An arginine on a helix marks this site, its long, positively charged side chain lying near a histidine, small hydrophobic residues and a beta strand. The target is a UPF0033 domain-containing protein from unclassified Candidatus Omnitrophota, possibly a single domain of it, and the binder is a nanobody.

Target sequence: MTGMQDAAVMTVDVRDMTCAQALAVVARAISHRANGQRLHVLYNAQDVKRDLMVWAADRGVKMSEAGPDRLQVHR

Starting nanobody: QLQLVESGGGLVQAGGSMRLSCAASGSIIGEFIGWHRQAPGKQRELVAAILGRGTIYDDSVKGRFTISRDNTKNTVYLQMNSLKVEDTAVYYCARLGYDPDEPDYWGQGTQVTVSS

In silico complex, binder last:
């Protein structure tokens, strides 16, 4: 475990949000994260998951499932 | 332009609690407001942010810090519990920009010091 692990993950909670709101929050988290920081995104709606994955693919953002109702944004 | 003023900082013992306030000069509805902190010799880092009900937390504070807002008072709060010495920093309230290169608006900061 390195000292980077405590600063390496940011959790973004977009449960109970519309697709547009969720995209705004996730995009902002990505733009304001520390260099090398990964994001975990908590969602509870399948249309939000779908739109986030499409948005990420369009922008070259590596995003994948990290468990039930959780996505991760890689470096 | 939206102006932000922080308050609530000070000295607290480790394990204690403190609430920071960020008072805005106008409506915060639709604004992405967050708290950053800067410890001595370190870069400013995002601690928590809120847009609508959406929240962002650095995992080092998740479960200990809670960001919230009161739209009628145009104020964003950071409730800090179970404080640790490593939480010592100047805490800044900011309106986070939409583009990575767009300037954010920053408050002057409030010092939080956690003593062992």
């Amino acid at each position: 475990m390195t000292g980077m692990q405590d600063a390496a993950v940011m959790t973004v909670d977009v449960r109970d949000m519309t697709c547009a709101q969720a995209l705004a929050v996730v995009a902002r988290a990505i733009s304001h994260r520390a260099n090398g920081q990964r994001l975990h995104v908590l969602y509870n709606a399948q249309d939000v998951k779908r739109d986030l994955m499409v948005w990420a693919a369009d922008r070259g953002v590596k995003m994948s499932e990290a468990g039930p109702d959780r996505l991760q944004v890689h470096r | 332009q939206l102006q932000l003023v922080e308050s609530g900082g000070g000295l607290v013992q480790a394990g204690g609690s403190m609430r920071l306030s960020c008072a805005a000069s106008g409506s915060i509805i639709g604004e992405f407001i967050g708290w950053h902190r800067q410890a001595p010799g370190k870069q400013r880092e995002l601690v928590a942010a809120i847009l609508g009900r959406g929240t962002i937390y650095d995992d080092s504070v998740k479960g200990r810090f809670t960001i919230s807002r009161d739209n009628t008072k145009n104020t964003v709060y950071l409730q800090m519990n179970s404080l640790k010495v490593e939480d010592t920093a100047v805490y800044y309230c900011a309106r986070l920009g939409y583009d990575p290169d767009e300037p954010d608006y920053w408050g002057q900061g409030t010092q939080v010091t956690v003593s062992s």

All structures and outcomes here are model predictions, so experiments might show something different. Numbering runs sequentially along each chain, without an antibody scheme. Each step makes replacements in the reference, the best nanobody so far.

## Step 1: CDR3 aspartate

Problem: The binder's D104 has no stable contact with the target. What does D104L do?

Solution: The variant is a far poorer predicted binder, and the starting design remains the reference. The model cannot place it reliably, a result the contacts do not explain.

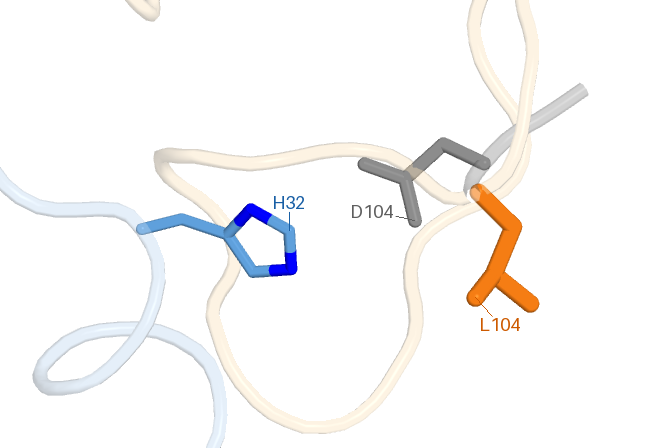
D104L overlaid on the reference pose near target H32, with the old side chain gray, the new one orange and the target blue. The close-ups each come from a single predicted structure, whose polar contacts are dashed; only those that persist from model to model count as bonds in the text.

## Step 2: Ring to acid

Problem: In CDR3, Y98 rests against target R28. How does Y98D fare?

Solution: It ranks far better and becomes the reference. D98 keeps that contact and adds a salt bridge, so a negative charge probably suits the arginine better than a ring does. Elsewhere, binder K62 gains a hydrogen bond to target T11, while binder R53 loses one to target D16's backbone.

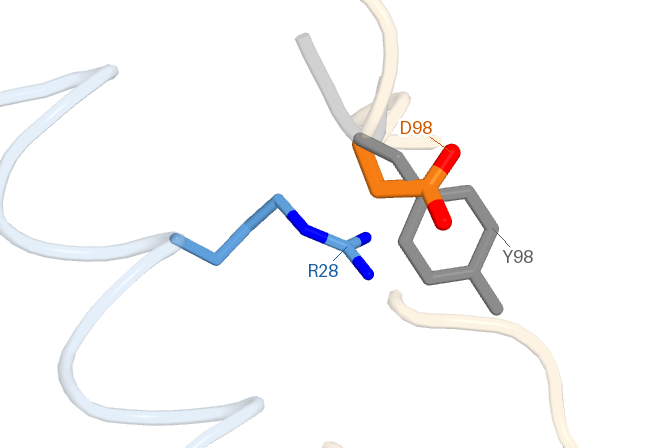
Y98D beside target R28.

## Step 3: Two glycines and an acid

Problem: G54 in CDR2 grazes target D13, M17 and V25, G97's backbone hydrogen-bonds to target H32, and D98 pairs with target R28. What follows from G54Y, G97E and D98T?

Solution: The variant greatly underperforms in silico and is dropped. No dependable pose emerges. Crowding at the former glycines or losing the charge at 98 could be responsible.

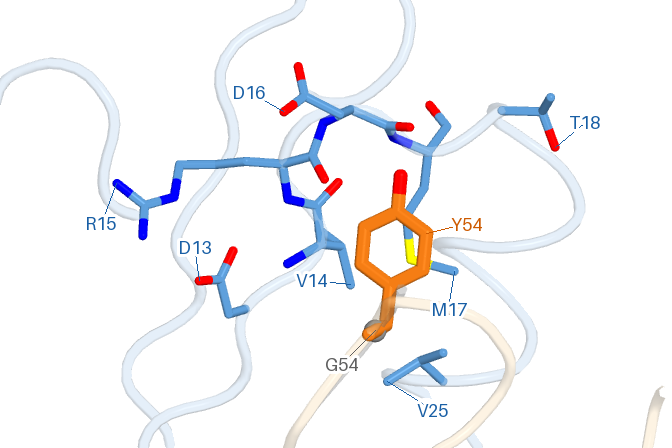
G54Y overlaid on the reference pose, with target D13 through T18 and V25.

## Step 4: Strand and helix contacts

Problem: T55 pairs backbones with target D13. L96 bonds through its backbone to target R28 and leans on H32, which binder D104 only brushes. Do T55A, L96F and D104G help?

Solution: They are predicted to diminish binding sharply, so the reference stands. The complex is uncertain; phenylalanine may fit badly against the helix, but no replacement is isolated.

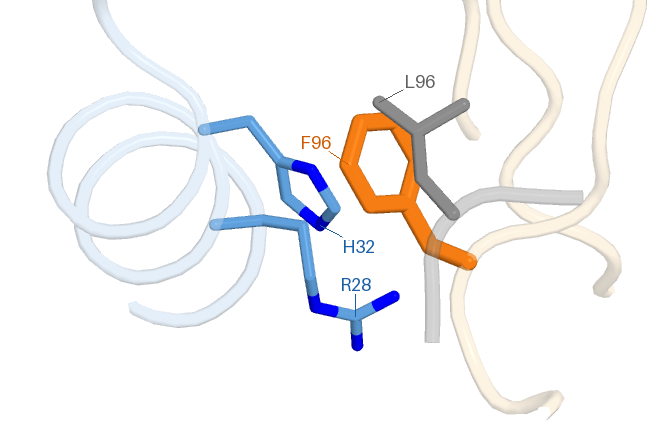
L96F superimposed on the reference pose, by target R28 and H32.

## Step 5: Larger CDR2 side chains

Problem: L51 touches target V25, G54 skims the surface nearby, and I56 nestles among target M10, V12, V25 and A29. What happens with L51W, G54V and I56W?

Solution: By the model, this design is far less likely to bind, and it is set aside. It finds no convincing placement, perhaps because the hydrophobic patch between strand and helix lacks room for such bulk.

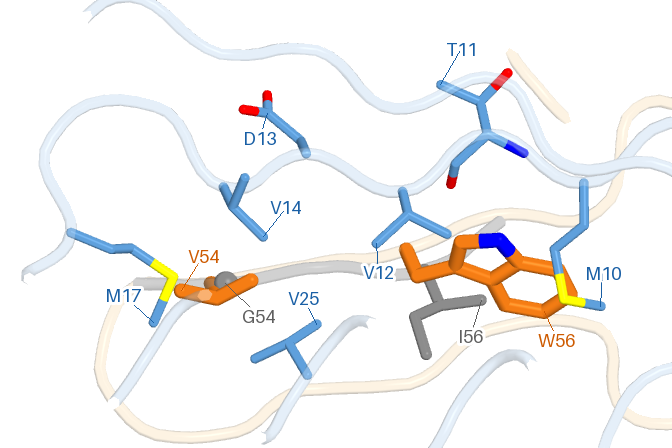
I56W and G54V laid onto the reference pose, with target M10 through V14, M17 and V25.

## Step 6: Two phenylalanines

Problem: I56 sits in that patch, D98 pairs with target R28, and P103 makes no lasting contact. How do I56F, D98F and P103L compare with the reference?

Solution: They rank far worse and are discarded. Without a reliable pose, crowding at 56 and the missing acid at 98 are only plausible explanations.

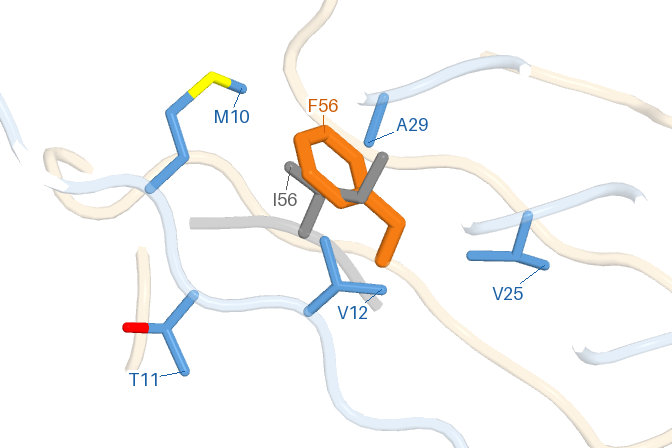
I56F among target M10, T11, V12, V25 and A29.

## Step 7: Branching and charge

Problem: L51 meets target V25, while L96 and G97 hold the target helix at R28 and H32. What do L51V, L96I and G97E do?

Solution: The result is a much poorer predicted binder, leaving the reference unchanged. Its placement is unresolved. Glycine may allow a loop shape that glutamate resists, though the altered branching could also matter.

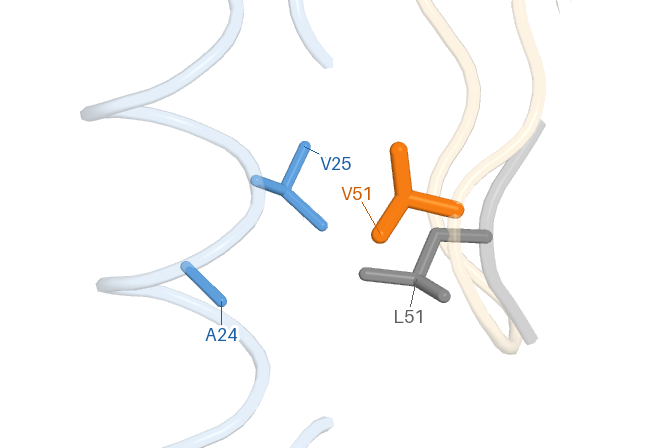
L51V near target A24 and V25.

## Step 8: All three loops

Problem: F32 in CDR1 lies against target V25 and R28; T55 and G97 make backbone bonds to target D13 and H32, respectively. What comes of F32S, T55N and G97E?

Solution: This combination underperforms badly in silico and is not kept. The model settles on no pose. G97E recurs here, but always in company, and losing the ring at 32 may also cost packing.

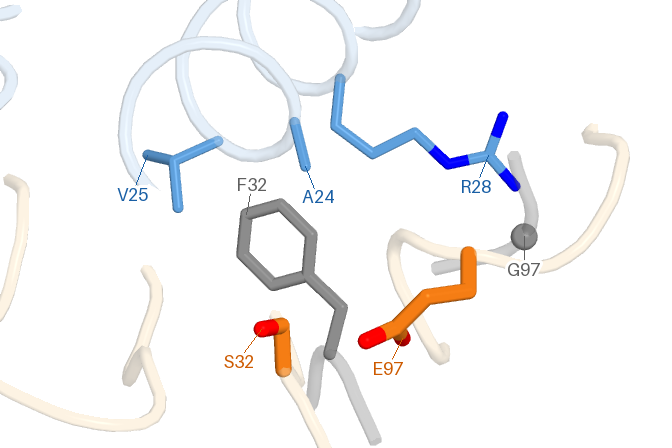
G97E and F32S with target A24, V25 and R28.

## Step 9: Hydroxyls and an acid

Problem: F32 and L96 contact the target helix, and D58 in CDR2 hydrogen-bonds to target Q37. Are F32Y, D58S and L96D an improvement?

Solution: No, they rank far worse, and the reference stays. Y32 keeps target R28 but loses V25, S58 trades target Q37 for M10, and D96 adds a hydrogen bond to target H32. Binder R53 regains its bond to target D16, while binder D59 loses one to target T11's backbone. The new polar contacts apparently cannot offset the losses.

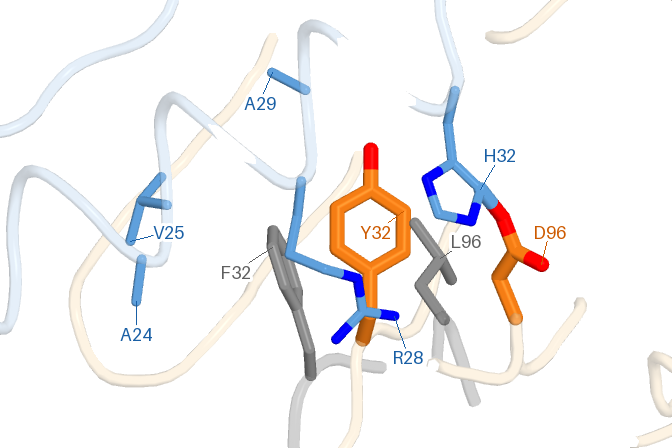
F32Y and L96D facing target V25, R28 and H32.

## Step 10: CDR1 acid, CDR2 sizes

Problem: F32 covers target V25 and R28, T55 pairs with target D13, and I56 spans strand and helix. What about F32D, T55Y and I56V?

Solution: Binding is predicted to diminish greatly, so none is retained. The pose shifts, with D32 forming a salt bridge to target R28 and a hydrogen bond to H32. Y55 keeps the backbone pairing, but V56 no longer reaches the helix, and two hydrogen bonds to target T11 disappear. These losses may outweigh the added charge pair.

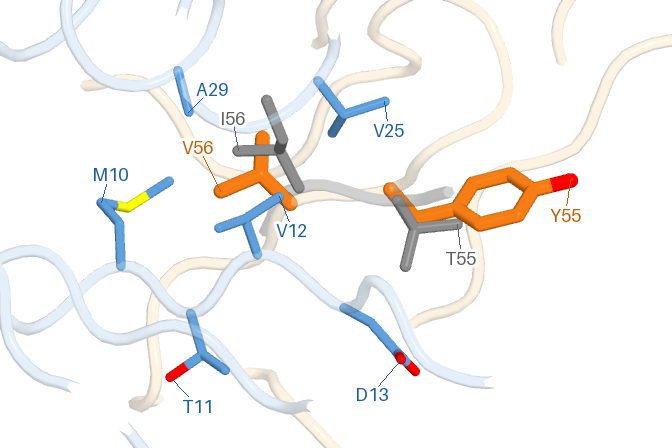
I56V and T55Y with target M10 through D13, V25 and A29.

## Step 11: A ring and two acids

Problem: F32 contacts target V25 and R28, whereas D99 and D101 in CDR3 have no steady partners. How do F32V, D99T and D101S fare?

Solution: The model finds this variant much less likely to bind, and the reference holds. No trustworthy complex results. Losing the ring is a reasonable suspect, since only that replacement alters an established contact.

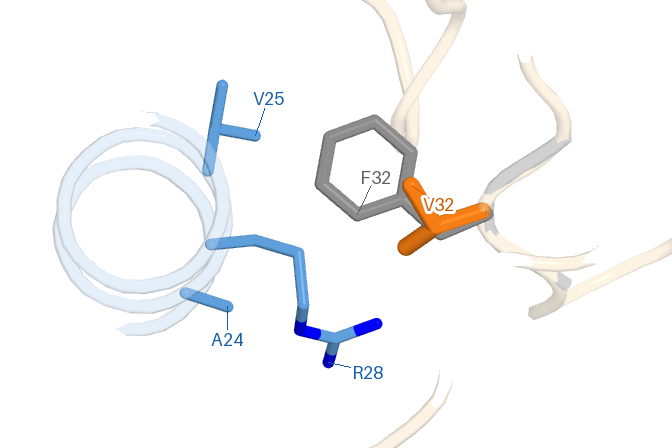
F32V overlaid on the reference pose, near target A24, V25 and R28.

## Step 12: Glutamate and alanines

Problem: D98 forms its salt bridge with target R28, P100 now lacks a stable contact, and D104 grazes target H32. What do D98E, P100A and D104A bring?

Solution: They give a better predicted binder, the new reference. E98 lies against target R28 without the salt bridge, A100's backbone hydrogen-bonds to target S31, and A104 has no steady partner. Binder F32 loses target V25, and binder L96 its bond to target R28. Replacing proline frees a backbone NH, which may help, but credit cannot be divided.

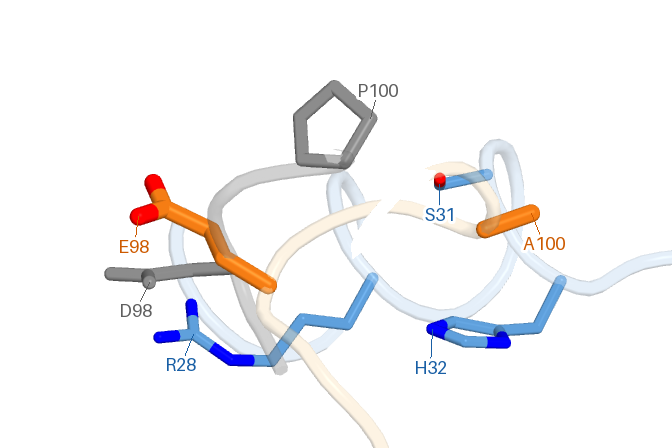
D98E and P100A beside target R28, S31 and H32.

## Step 13: Along the strand

Problem: Y57 pairs backbones with target T11, D58 bonds to target Q37, and L96 touches target H32. What is the effect of Y57R, D58T and L96I?

Solution: The design ranks worse and is dropped. R57 preserves the pairing and I96 touches target R28 and H32, but T58 loses the Q37 bond and binder K62 leaves target T11. Weaker anchoring around the strand may be the cause.

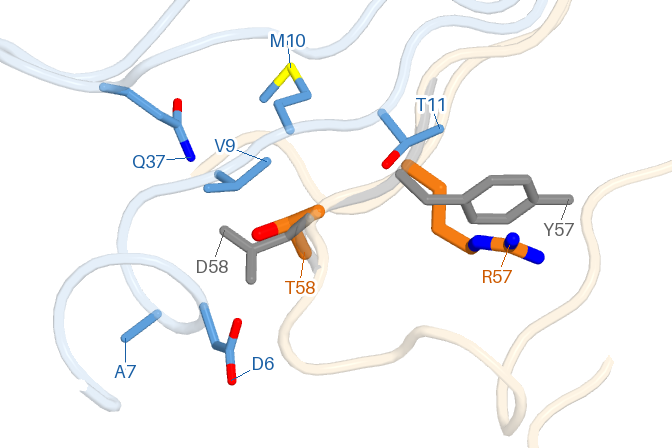
D58T and Y57R with target V9, M10, T11 and Q37.

## Step 14: Small polar side chains

Problem: I29 in CDR1 and D101 make no lasting contacts, and D99 only brushes target S31 and H32. What happens with I29S, D99T and D101S?

Solution: The variant outperforms the reference in silico and takes its place. Contacts are essentially unchanged and offer no explanation. D99T and D101S also appear in step 11, which adds suspicion on F32V, although the backgrounds differ.

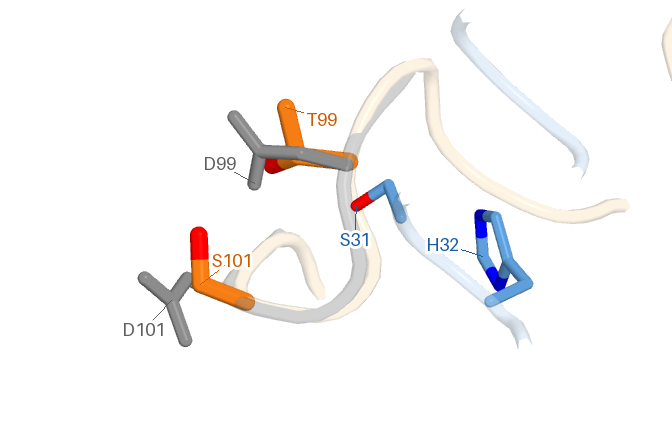
D99T and D101S near target S31 and H32.

## Step 15: Aromatics and an arginine

Problem: F32 now rests on target R28 and H32, R53 lies against target D16 and M17, and Y57 pairs with target T11. Do F32Y, R53N and Y57L help?

Solution: They are predicted to diminish binding and are not adopted. Y32 and L57 keep their predecessors' contacts, but N53 only skims target D13 and M17. Binder I56 loses target V25 and A29, and binder D58 its bond to target Q37. A looser CDR2 seems the likely cost.

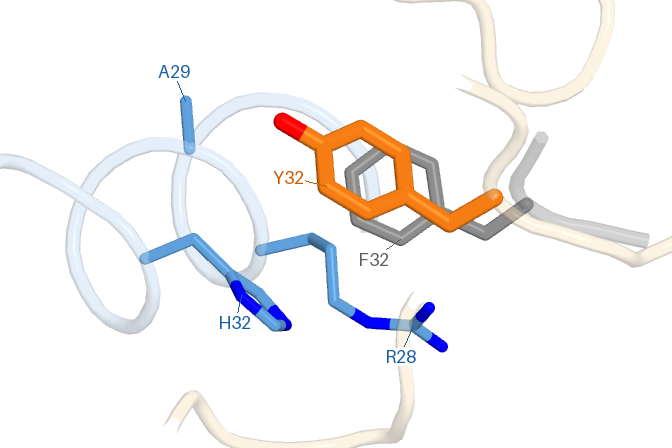
F32Y against target R28, A29 and H32.

## Step 16: Shorter acids and a lysine

Problem: E98 touches target R28, while E31 in CDR1 and A104 have no steady partners. How do E31D, E98D and A104K compare?

Solution: This is a poorer predicted binder, so the reference stands. D98 restores the salt bridge and binder L96 regains target R28, but binder L51 loses target A24 and R28, and binder F32 trades target H32 for V25. The salt bridge alone evidently does not decide the ranking.

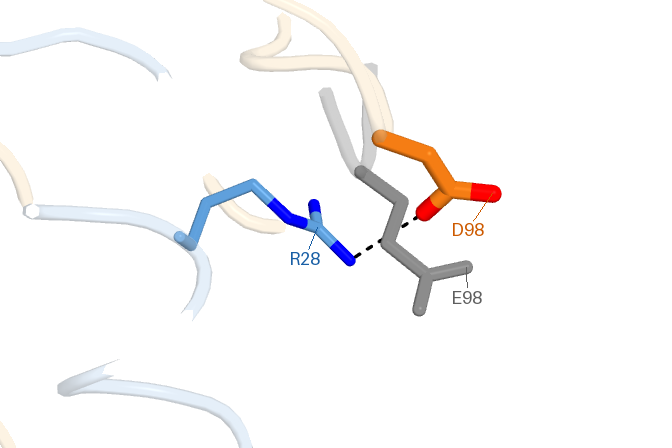
E98D beside target R28.

## What the predictions favor

The best design comes from step 14 and ranks far better than the start, with a confidently predicted interface. It carries I29S, Y98E, D99T, P100A, D101S and D104A.

Final nanobody: QLQLVESGGGLVQAGGSMRLSCAASGSISGEFIGWHRQAPGKQRELVAAILGRGTIYDDSVKGRFTISRDNTKNTVYLQMNSLKVEDTAVYYCARLGETASEPAYWGQGTQVTVSS

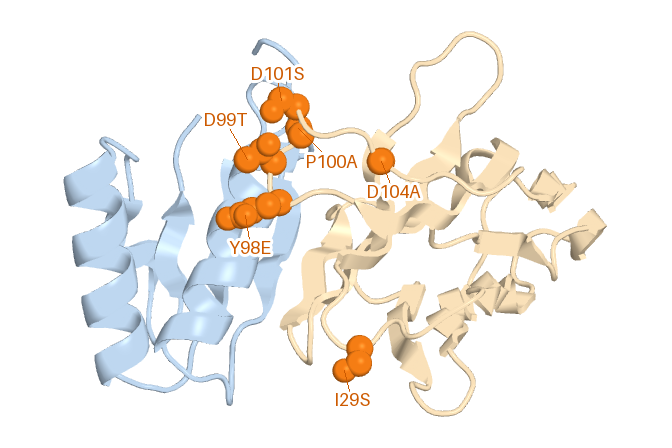
The whole final complex, with the target pale blue, the binder pale orange and side chains that differ from the start as orange spheres.

The predictions favor a binder that grips both strand and helix. Binder positions 55, 57 and 59 pair backbones with target D13, T11 and V9, supported by aspartates at 58 and 59 that hydrogen-bond to target Q37 and T11. Medium aliphatic side chains, L46, L51 and I56, cover the hydrophobic surface, and R53 lies along target D16 and M17.

At the helix, the model favors phenylalanine at 32, leucine at 96, glycine at 97 and a backbone at 100 that can bond to target S31. An acid at 98, facing target R28, is the only gain traced to a single replacement.

Designs with leucine at 104 rank far worse, as do those with bulky residues at 54 or 56, glutamate at 97 or no ring at 32. These are the changes to avoid, although all but the first are seen only alongside other replacements.